# Tuning a minibinder against a RES domain-containing protein

The target was a RES domain-containing protein from an Actinomycetota bacterium, possibly a single domain of it.

Target sequence: MNKNFKEKFKDIKPIVLECICYRAISKEYADPLSTGGSKKVSGRWHIKGEFNALYLSGSKKVCIEELKRRVDDETIIEGLFNIFEIEINVSKILDLTSKENLKILEVDENDLLSGSVYELNEVDLPNNLAKAAYELGFEGILVKSATSAGNNIVLFPANKLKVSKIEVKK

Starting binder sequence: QVIPARDQAEGEAIARARIRDGPGIDPADVELAAAVRAFFDDDGDHFLFRFRHRHQPAPNLDFRIPVATEEDLR

Co-folded model of the target and the binder:
Amino acid sequence: MNKNFKEKFKDIKPIVLECICYRAISKEYADPLSTGGSKKVSGRWHIKGEFNALYLSGSKKVCIEELKRRVDDETIIEGLFNIFEIEINVSKILDLTSKENLKILEVDENDLLSGSVYELNEVDLPNNLAKAAYELGFEGILVKSATSAGNNIVLFPANKLKVSKIEVKK
Amino acid sequence: QVIPARDQAEGEAIARARIRDGPGIDPADVELAAAVRAFFDDDGDHFLFRFRHRHQPAPNLDFRIPVATEEDLR
């Protein structure tokens, strides 16, 4: 069910994130900040053909646990992915970890989490939230990871403010 | 260079061609040890393959091959 999220976002104050994030990216990509893959498919927090997204994890542990949700063999993960540290300083972030914000949006936290029973064609709610946030100029979203190990940060590079920083540390 | 695959068999063939074209290991000397299909929010569906050497301890050879989309198939 679509909701009028843009109207409700008026009552939500964006947050600033200044931290080190982590990204696992296939060893075949030369640029750790590439969003070329998001152009090919929609993901949970972006829509193919409308905008790209940079998916980051709030810790190395979350980064690894997110991969393990996709691939049940840790040794394959080590062979195929590099994990990079990404320093960010971004100032217009929609905080979907806030119970107050979820109440304003009339969104149940459990509906945001991708459990083992979640079906991929049922990503209406995350996609609609991301689209509304993108269209209102948010630089990204802070959201709980379905792994229960912490948070993810999803950035919209097209909305990056000129004062903001997204940099590969190593 | 990323070559997408229509199915697992085509993906395996692409991975084996990479082994053939790379240094040091005869494709006949490896066997498929694992195959899985996984979806990545920022990169779409992929086949993941692990090959191991048939006859001796050696590092595994791992490959990630994109699943072809309708756009890829023209």

Every structure, and every gain, loss or lack of change in binding, was computed rather than measured.

## The binder's acidic loop

The first candidate carried p.Arg18Thr + p.Asp41Glu. Binder Arg18, in the first helix, grazed target Glu28. Loop residue Asp41 lay against target Gly43 and Tyr55, hydrogen-bonded to the target's Arg44 backbone and formed a salt bridge with its Arg70.

Predicted binding was essentially unchanged, so the starting design remained the incumbent, the best design so far and the basis for the next candidate. Thr18 made no lasting contact, while Glu41 kept the packing and salt bridge but lost the hydrogen bond. Binder Phe39 gained a backbone hydrogen bond to target Tyr118, whereas binder Phe40 and Asp42 lost contacts with target Arg70 and Ser38, respectively. Keeping the negative charge probably made the longer side chain tolerable.

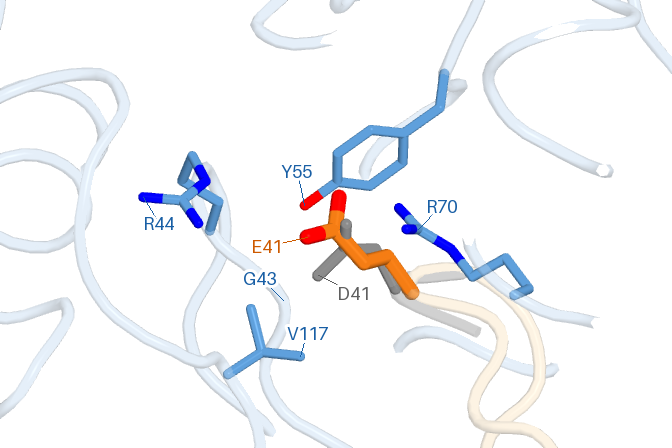
The p.Asp41Glu site, with the old side chain in gray, the new one in orange, and target residues including Arg44, Tyr55 and Arg70 in blue. Only one of the repeated predictions is pictured each time, with dashes for its possible hydrogen bonds; the description keeps to bonds found in a majority of the models.

## The strands facing target residues 67 to 81

Next came p.Arg50Phe + p.Phe63Asn. Arg50, on the binder's second strand, rested on target Thr75 and Ile76 and hydrogen-bonded to that threonine's side chain and backbone. Phe63, on the third strand, only brushed target Leu80. The calculation strongly disfavored the pair and gave no reliable binding pose. Lost hydrogen bonds or a disturbed binder fold could have been responsible, but the two effects could not be separated.

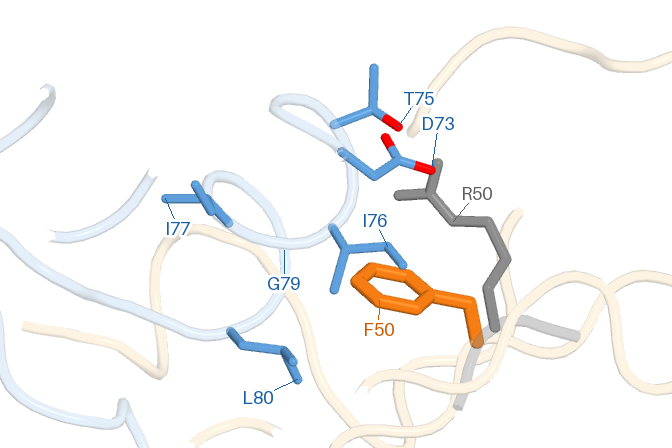
The p.Arg50Phe mutation laid onto the incumbent's pose, near target Thr75, Ile76 and Leu80.

In p.Ala34Trp + p.Arg50Leu, the same arginine changed along with binder Ala34, a first-strand residue in marginal contact with target Ile76. This candidate was predicted to bind far worse and could not be placed with confidence. Tryptophan may have been too bulky, or leucine a poor substitute for a long, polar side chain.

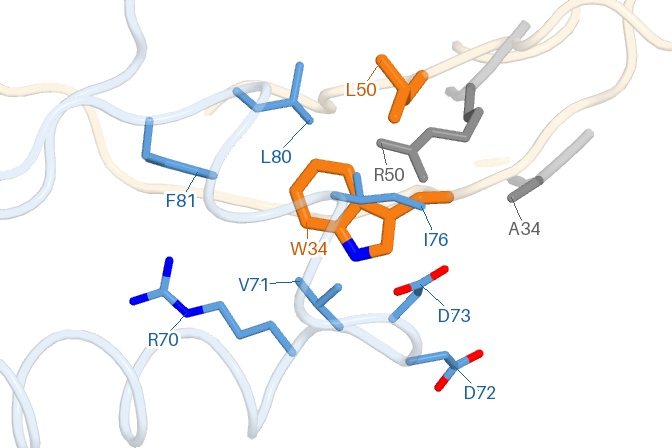
The p.Ala34Trp + p.Arg50Leu sites, with target Val71, Asp73 and Ile76.

The candidate p.Leu48Tyr + p.Phe63His altered binder Leu48, which sat on the second strand against target Val71, Ile76 and Leu80, and binder Phe63 at the edge of that patch. Predicted binding was sharply reduced, leaving no trustworthy contacts to inspect. Tyrosine might have crowded the hydrophobic patch, although the histidine could also have contributed.

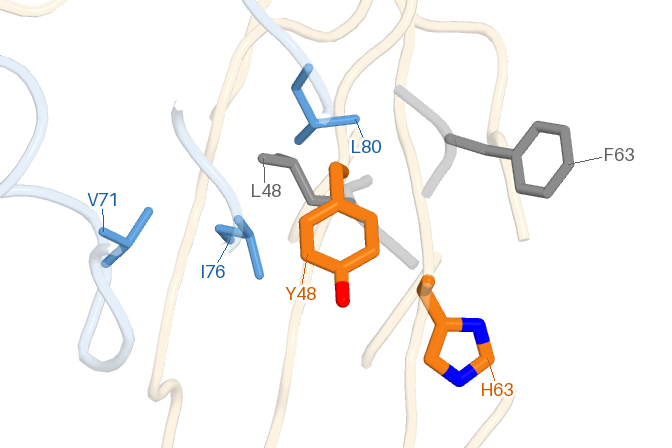
The p.Leu48Tyr + p.Phe63His sites, with target Val71, Ile76 and Leu80.

The single mutation p.Phe40Tyr added a hydroxyl to a first-strand ring that nestled against target Leu67, Arg70 and Phe81. It was predicted to destabilize the complex greatly, and no convincing pose emerged. The largely nonpolar site probably offered the hydroxyl neither room nor a partner.

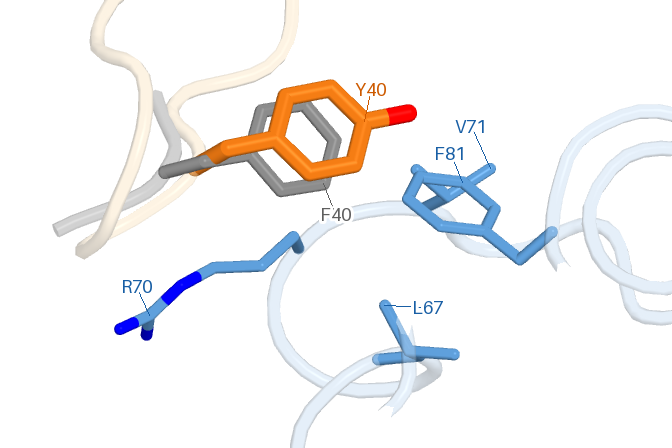
The p.Phe40Tyr mutation superimposed on the incumbent's pose, among target Leu67, Arg70, Val71 and Phe81.

With p.Phe40Val, that same ring gave way to a small, branched hydrophobic group. Predicted binding fell steeply, and the binder's placement was uncertain. Valine was presumably too short to reach the surfaces that phenylalanine had covered.

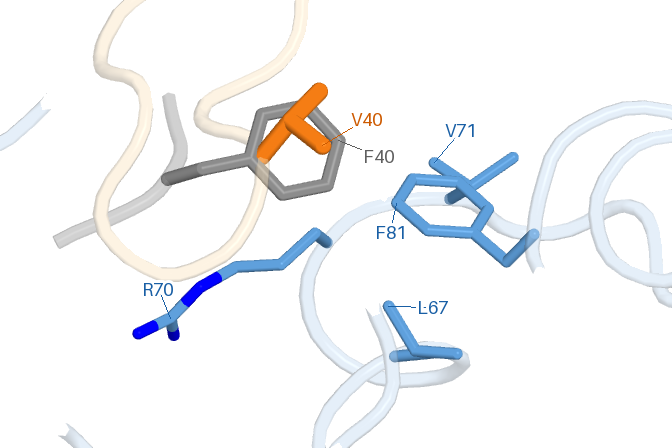
The p.Phe40Val mutation laid onto the incumbent's pose, beside target Leu67, Arg70, Val71 and Phe81.

Back on the second strand, p.Leu48Asp replaced the leucine touching target Val71, Ile76 and Leu80 with an acidic residue. The calculation heavily disfavored it and found no dependable pose. Burying a charge among nonpolar side chains strips away its water without compensation, which was the likely cost here.

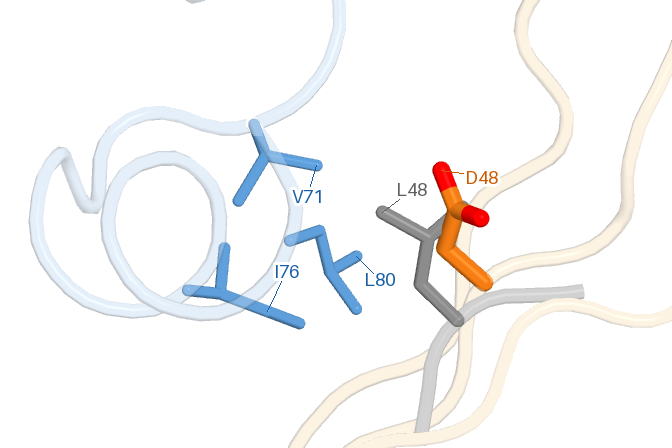
The p.Leu48Asp site, facing target Val71, Ile76 and Leu80.

The mutation p.Phe40Ile put a side chain one carbon larger than valine in place of the ring contacting target Leu67, Arg70 and Phe81. The candidate was predicted to bind much worse, with no well-defined pose. Together, the tyrosine, valine and isoleucine results suggested that this site needed the size and flat, nonpolar shape of phenylalanine.

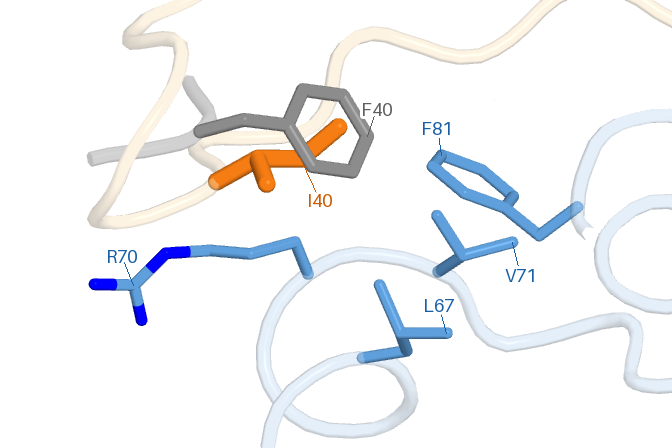
The p.Phe40Ile site, with target Leu67, Arg70, Val71 and Phe81.

## The third strand and outlying loops

Neither binder residue changed in p.Ala58Leu + p.Ile65Val, one in a loop and the other on the third strand, had a persistent target contact. Predicted binding improved, and this candidate became the incumbent, carrying both mutations forward. The new side chains also stayed off the target, although binder Phe40 gained packing against target Val71. A subtle adjustment of the fold was possible, but the contacts did not clearly explain the gain or show which mutation mattered.

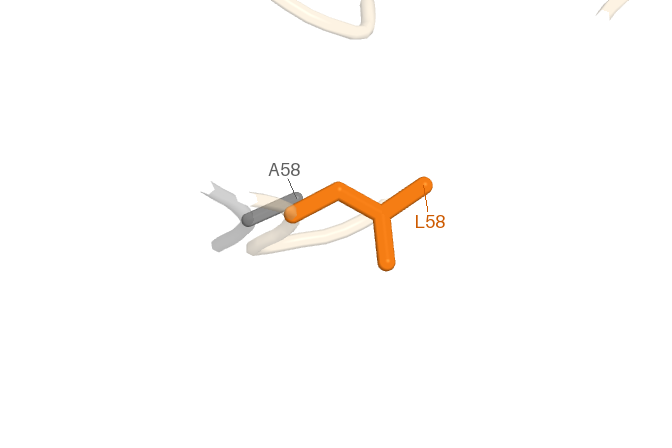
The p.Ala58Leu site, with no target residue near enough to draw.

In this incumbent, third-strand Arg64 leaned on target Leu80, and p.Arg64Met removed its charge. The calculation showed no real preference, so the mutation was not kept. Methionine packed against target Leu80 and Phe81, suggesting that a long neutral chain could stand in for arginine's hydrocarbon portion.

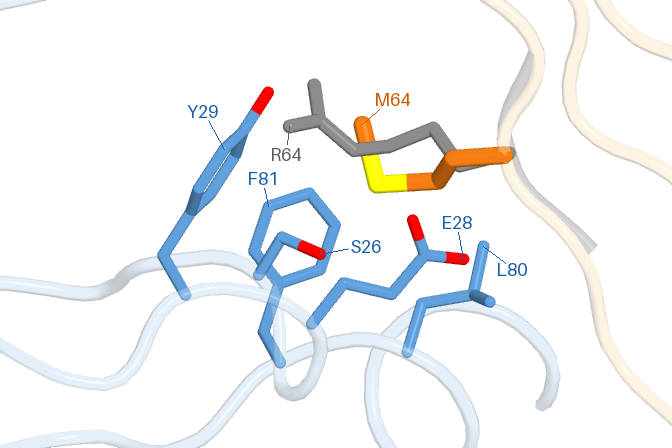
The p.Arg64Met site, with target Ser26, Glu28, Leu80 and Phe81.

One position earlier, p.Phe63Ala removed the binder ring that skimmed target Leu80. A large destabilization of the complex was predicted, with no credible pose. So slight a contact could hardly explain this, and the ring may instead have supported the binder's own fold.

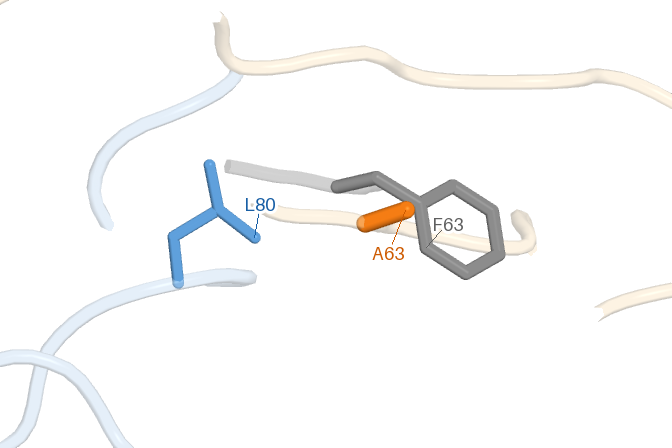
The p.Phe63Ala site, near target Leu80.

Near the binder's N terminus, p.Val2Thr changed a loop residue that had no regular contact with the target. Predicted binding stayed about level, and the incumbent stood. Threonine made no lasting contact either, consistent with a position outside the interface.

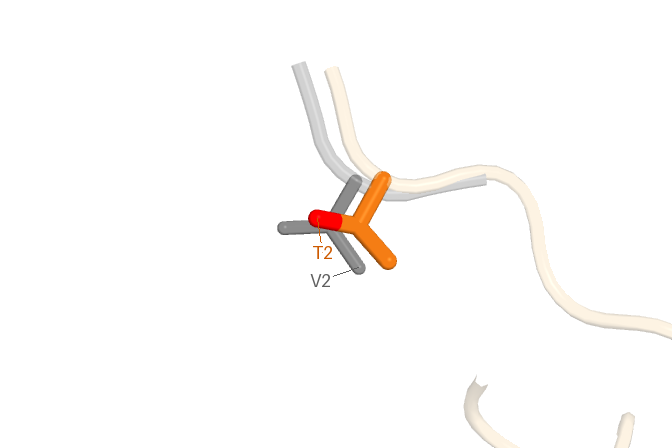
The p.Val2Thr site, with no target residue within drawing distance.

The candidate p.Phe63Ile exchanged the ring at the edge of target Leu80 for a branched hydrophobic side chain. It was predicted to bind worse, though the loss was smaller than with alanine. Isoleucine kept the same faint target contact, so the difference probably lay within the binder, where it may have only partly filled the ring's space.

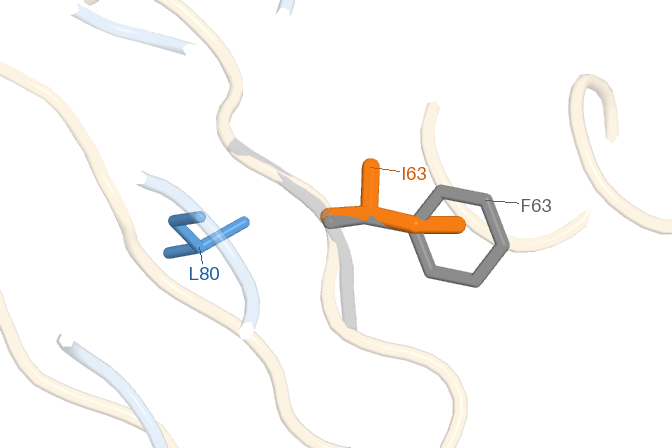
The p.Phe63Ile site, beside target Leu80.

## The surface around target Ile76 and the binder's ends

Two second-strand residues changed in p.Leu48Val + p.Arg50Ile. The leucine had covered target Val71, Ile76 and Leu80, while the arginine had touched target Thr75 and Ile76 and hydrogen-bonded to the former. The pair was strongly disfavored by the calculation, and its pose was unresolved. Both replacements were shorter and may have left gaps, but neither was tested alone.

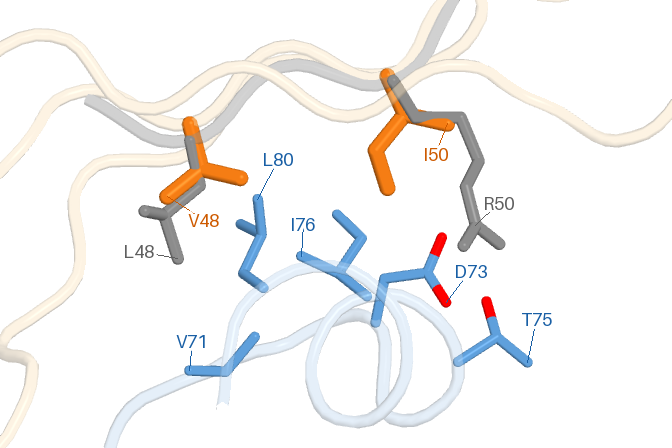
The p.Leu48Val + p.Arg50Ile mutations laid onto the incumbent's pose, with target Val71, Thr75, Ile76 and Leu80.

The mutation p.Ile3Pro affected an N-terminal loop residue with no sustained target contact. Predicted binding was effectively unchanged, and isoleucine was retained. Proline likewise stayed clear of the target, and its backbone restriction was apparently tolerated so near the chain's end.

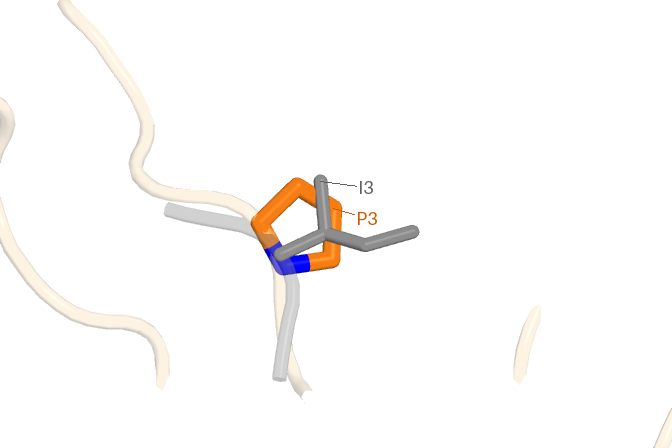
The p.Ile3Pro site, with no target residue close enough to show.

On the third strand, p.Asp62Phe replaced an acidic side chain lying against target Leu80. Predicted binding improved greatly, making this candidate the incumbent. The new ring spread across target Thr75, Ile76, Gly79 and Leu80. Binder Ala34, Val36 and Leu48 also gained packing against target Asp73, Val71 and Phe81, respectively.

In exchange, binder Phe40 lost its contact with target Val71, and binder Arg50 its hydrogen bonds to target Thr75. Covering a mostly nonpolar helical surface with a ring instead of a charge probably outweighed those losses.

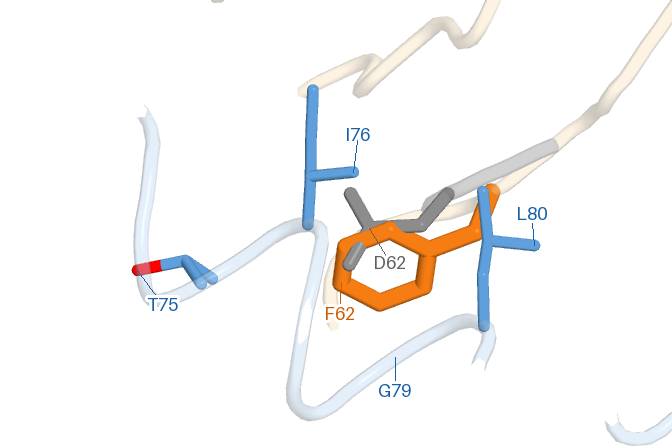
The p.Asp62Phe site, with target Thr75, Ile76, Gly79 and Leu80.

Near the binder's C terminus, p.Glu71Val replaced a loop glutamate that formed a salt bridge with target Lys48. The calculation was indifferent, and the incumbent stayed. Valine lost the bridge and made no steady contact of its own, suggesting that the ion pair had contributed little, as is common for those exposed to water.

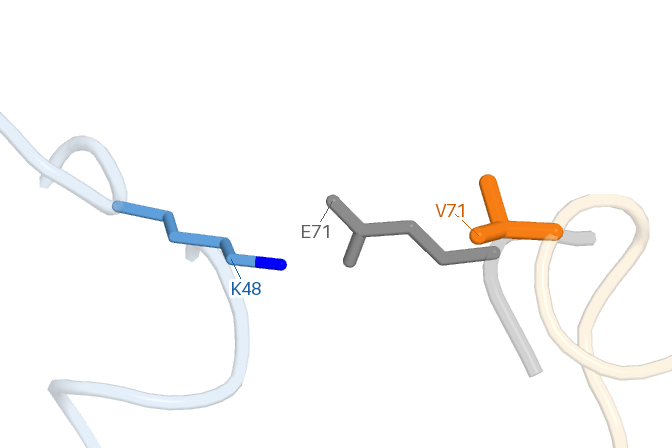
The p.Glu71Val site, with target Lys48.

## The whole interface

The best design carried p.Ala58Leu + p.Asp62Phe + p.Ile65Val. It was predicted to bind far better than the starting design, with a confidently modelled interface.

Final binder sequence: QVIPARDQAEGEAIARARIRDGPGIDPADVELAAAVRAFFDDDGDHFLFRFRHRHQPLPNLFFRVPVATEEDLR

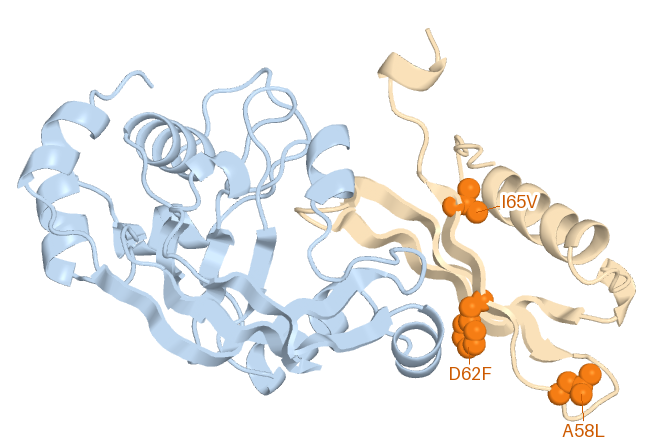
The final complex, with the target in pale blue, the binder in pale orange, and side chains that differ from the start as orange spheres.

The predictions favored well-fitted hydrophobic side chains on the binder's strands: phenylalanine at 40 against target Arg70 and Phe81, leucine at 48 against target Val71, Ile76, Leu80 and Phe81, and phenylalanine at 62 over the target helix from Thr75 to Leu80. They also favored binder Phe63 and the Leu58 and Val65 pair, possibly for structural support.

Polar contacts bordered this core. Binder position 41 accepted either acidic residue opposite target Arg70. Binder Asp42 and Asp43, never varied, engaged target Arg23 and Tyr29, respectively. Binder Arg50 ended in a salt bridge with target Asp73 and seemed worth keeping, although it was only ever replaced alongside another mutation.

The changes tried at binder positions 2, 3, 18, 64 and 71 made little predicted difference. The changes to avoid, according to the calculations, were adding a hydroxyl or losing the ring at 40, putting an acidic residue at 48, and shrinking the side chain at 63.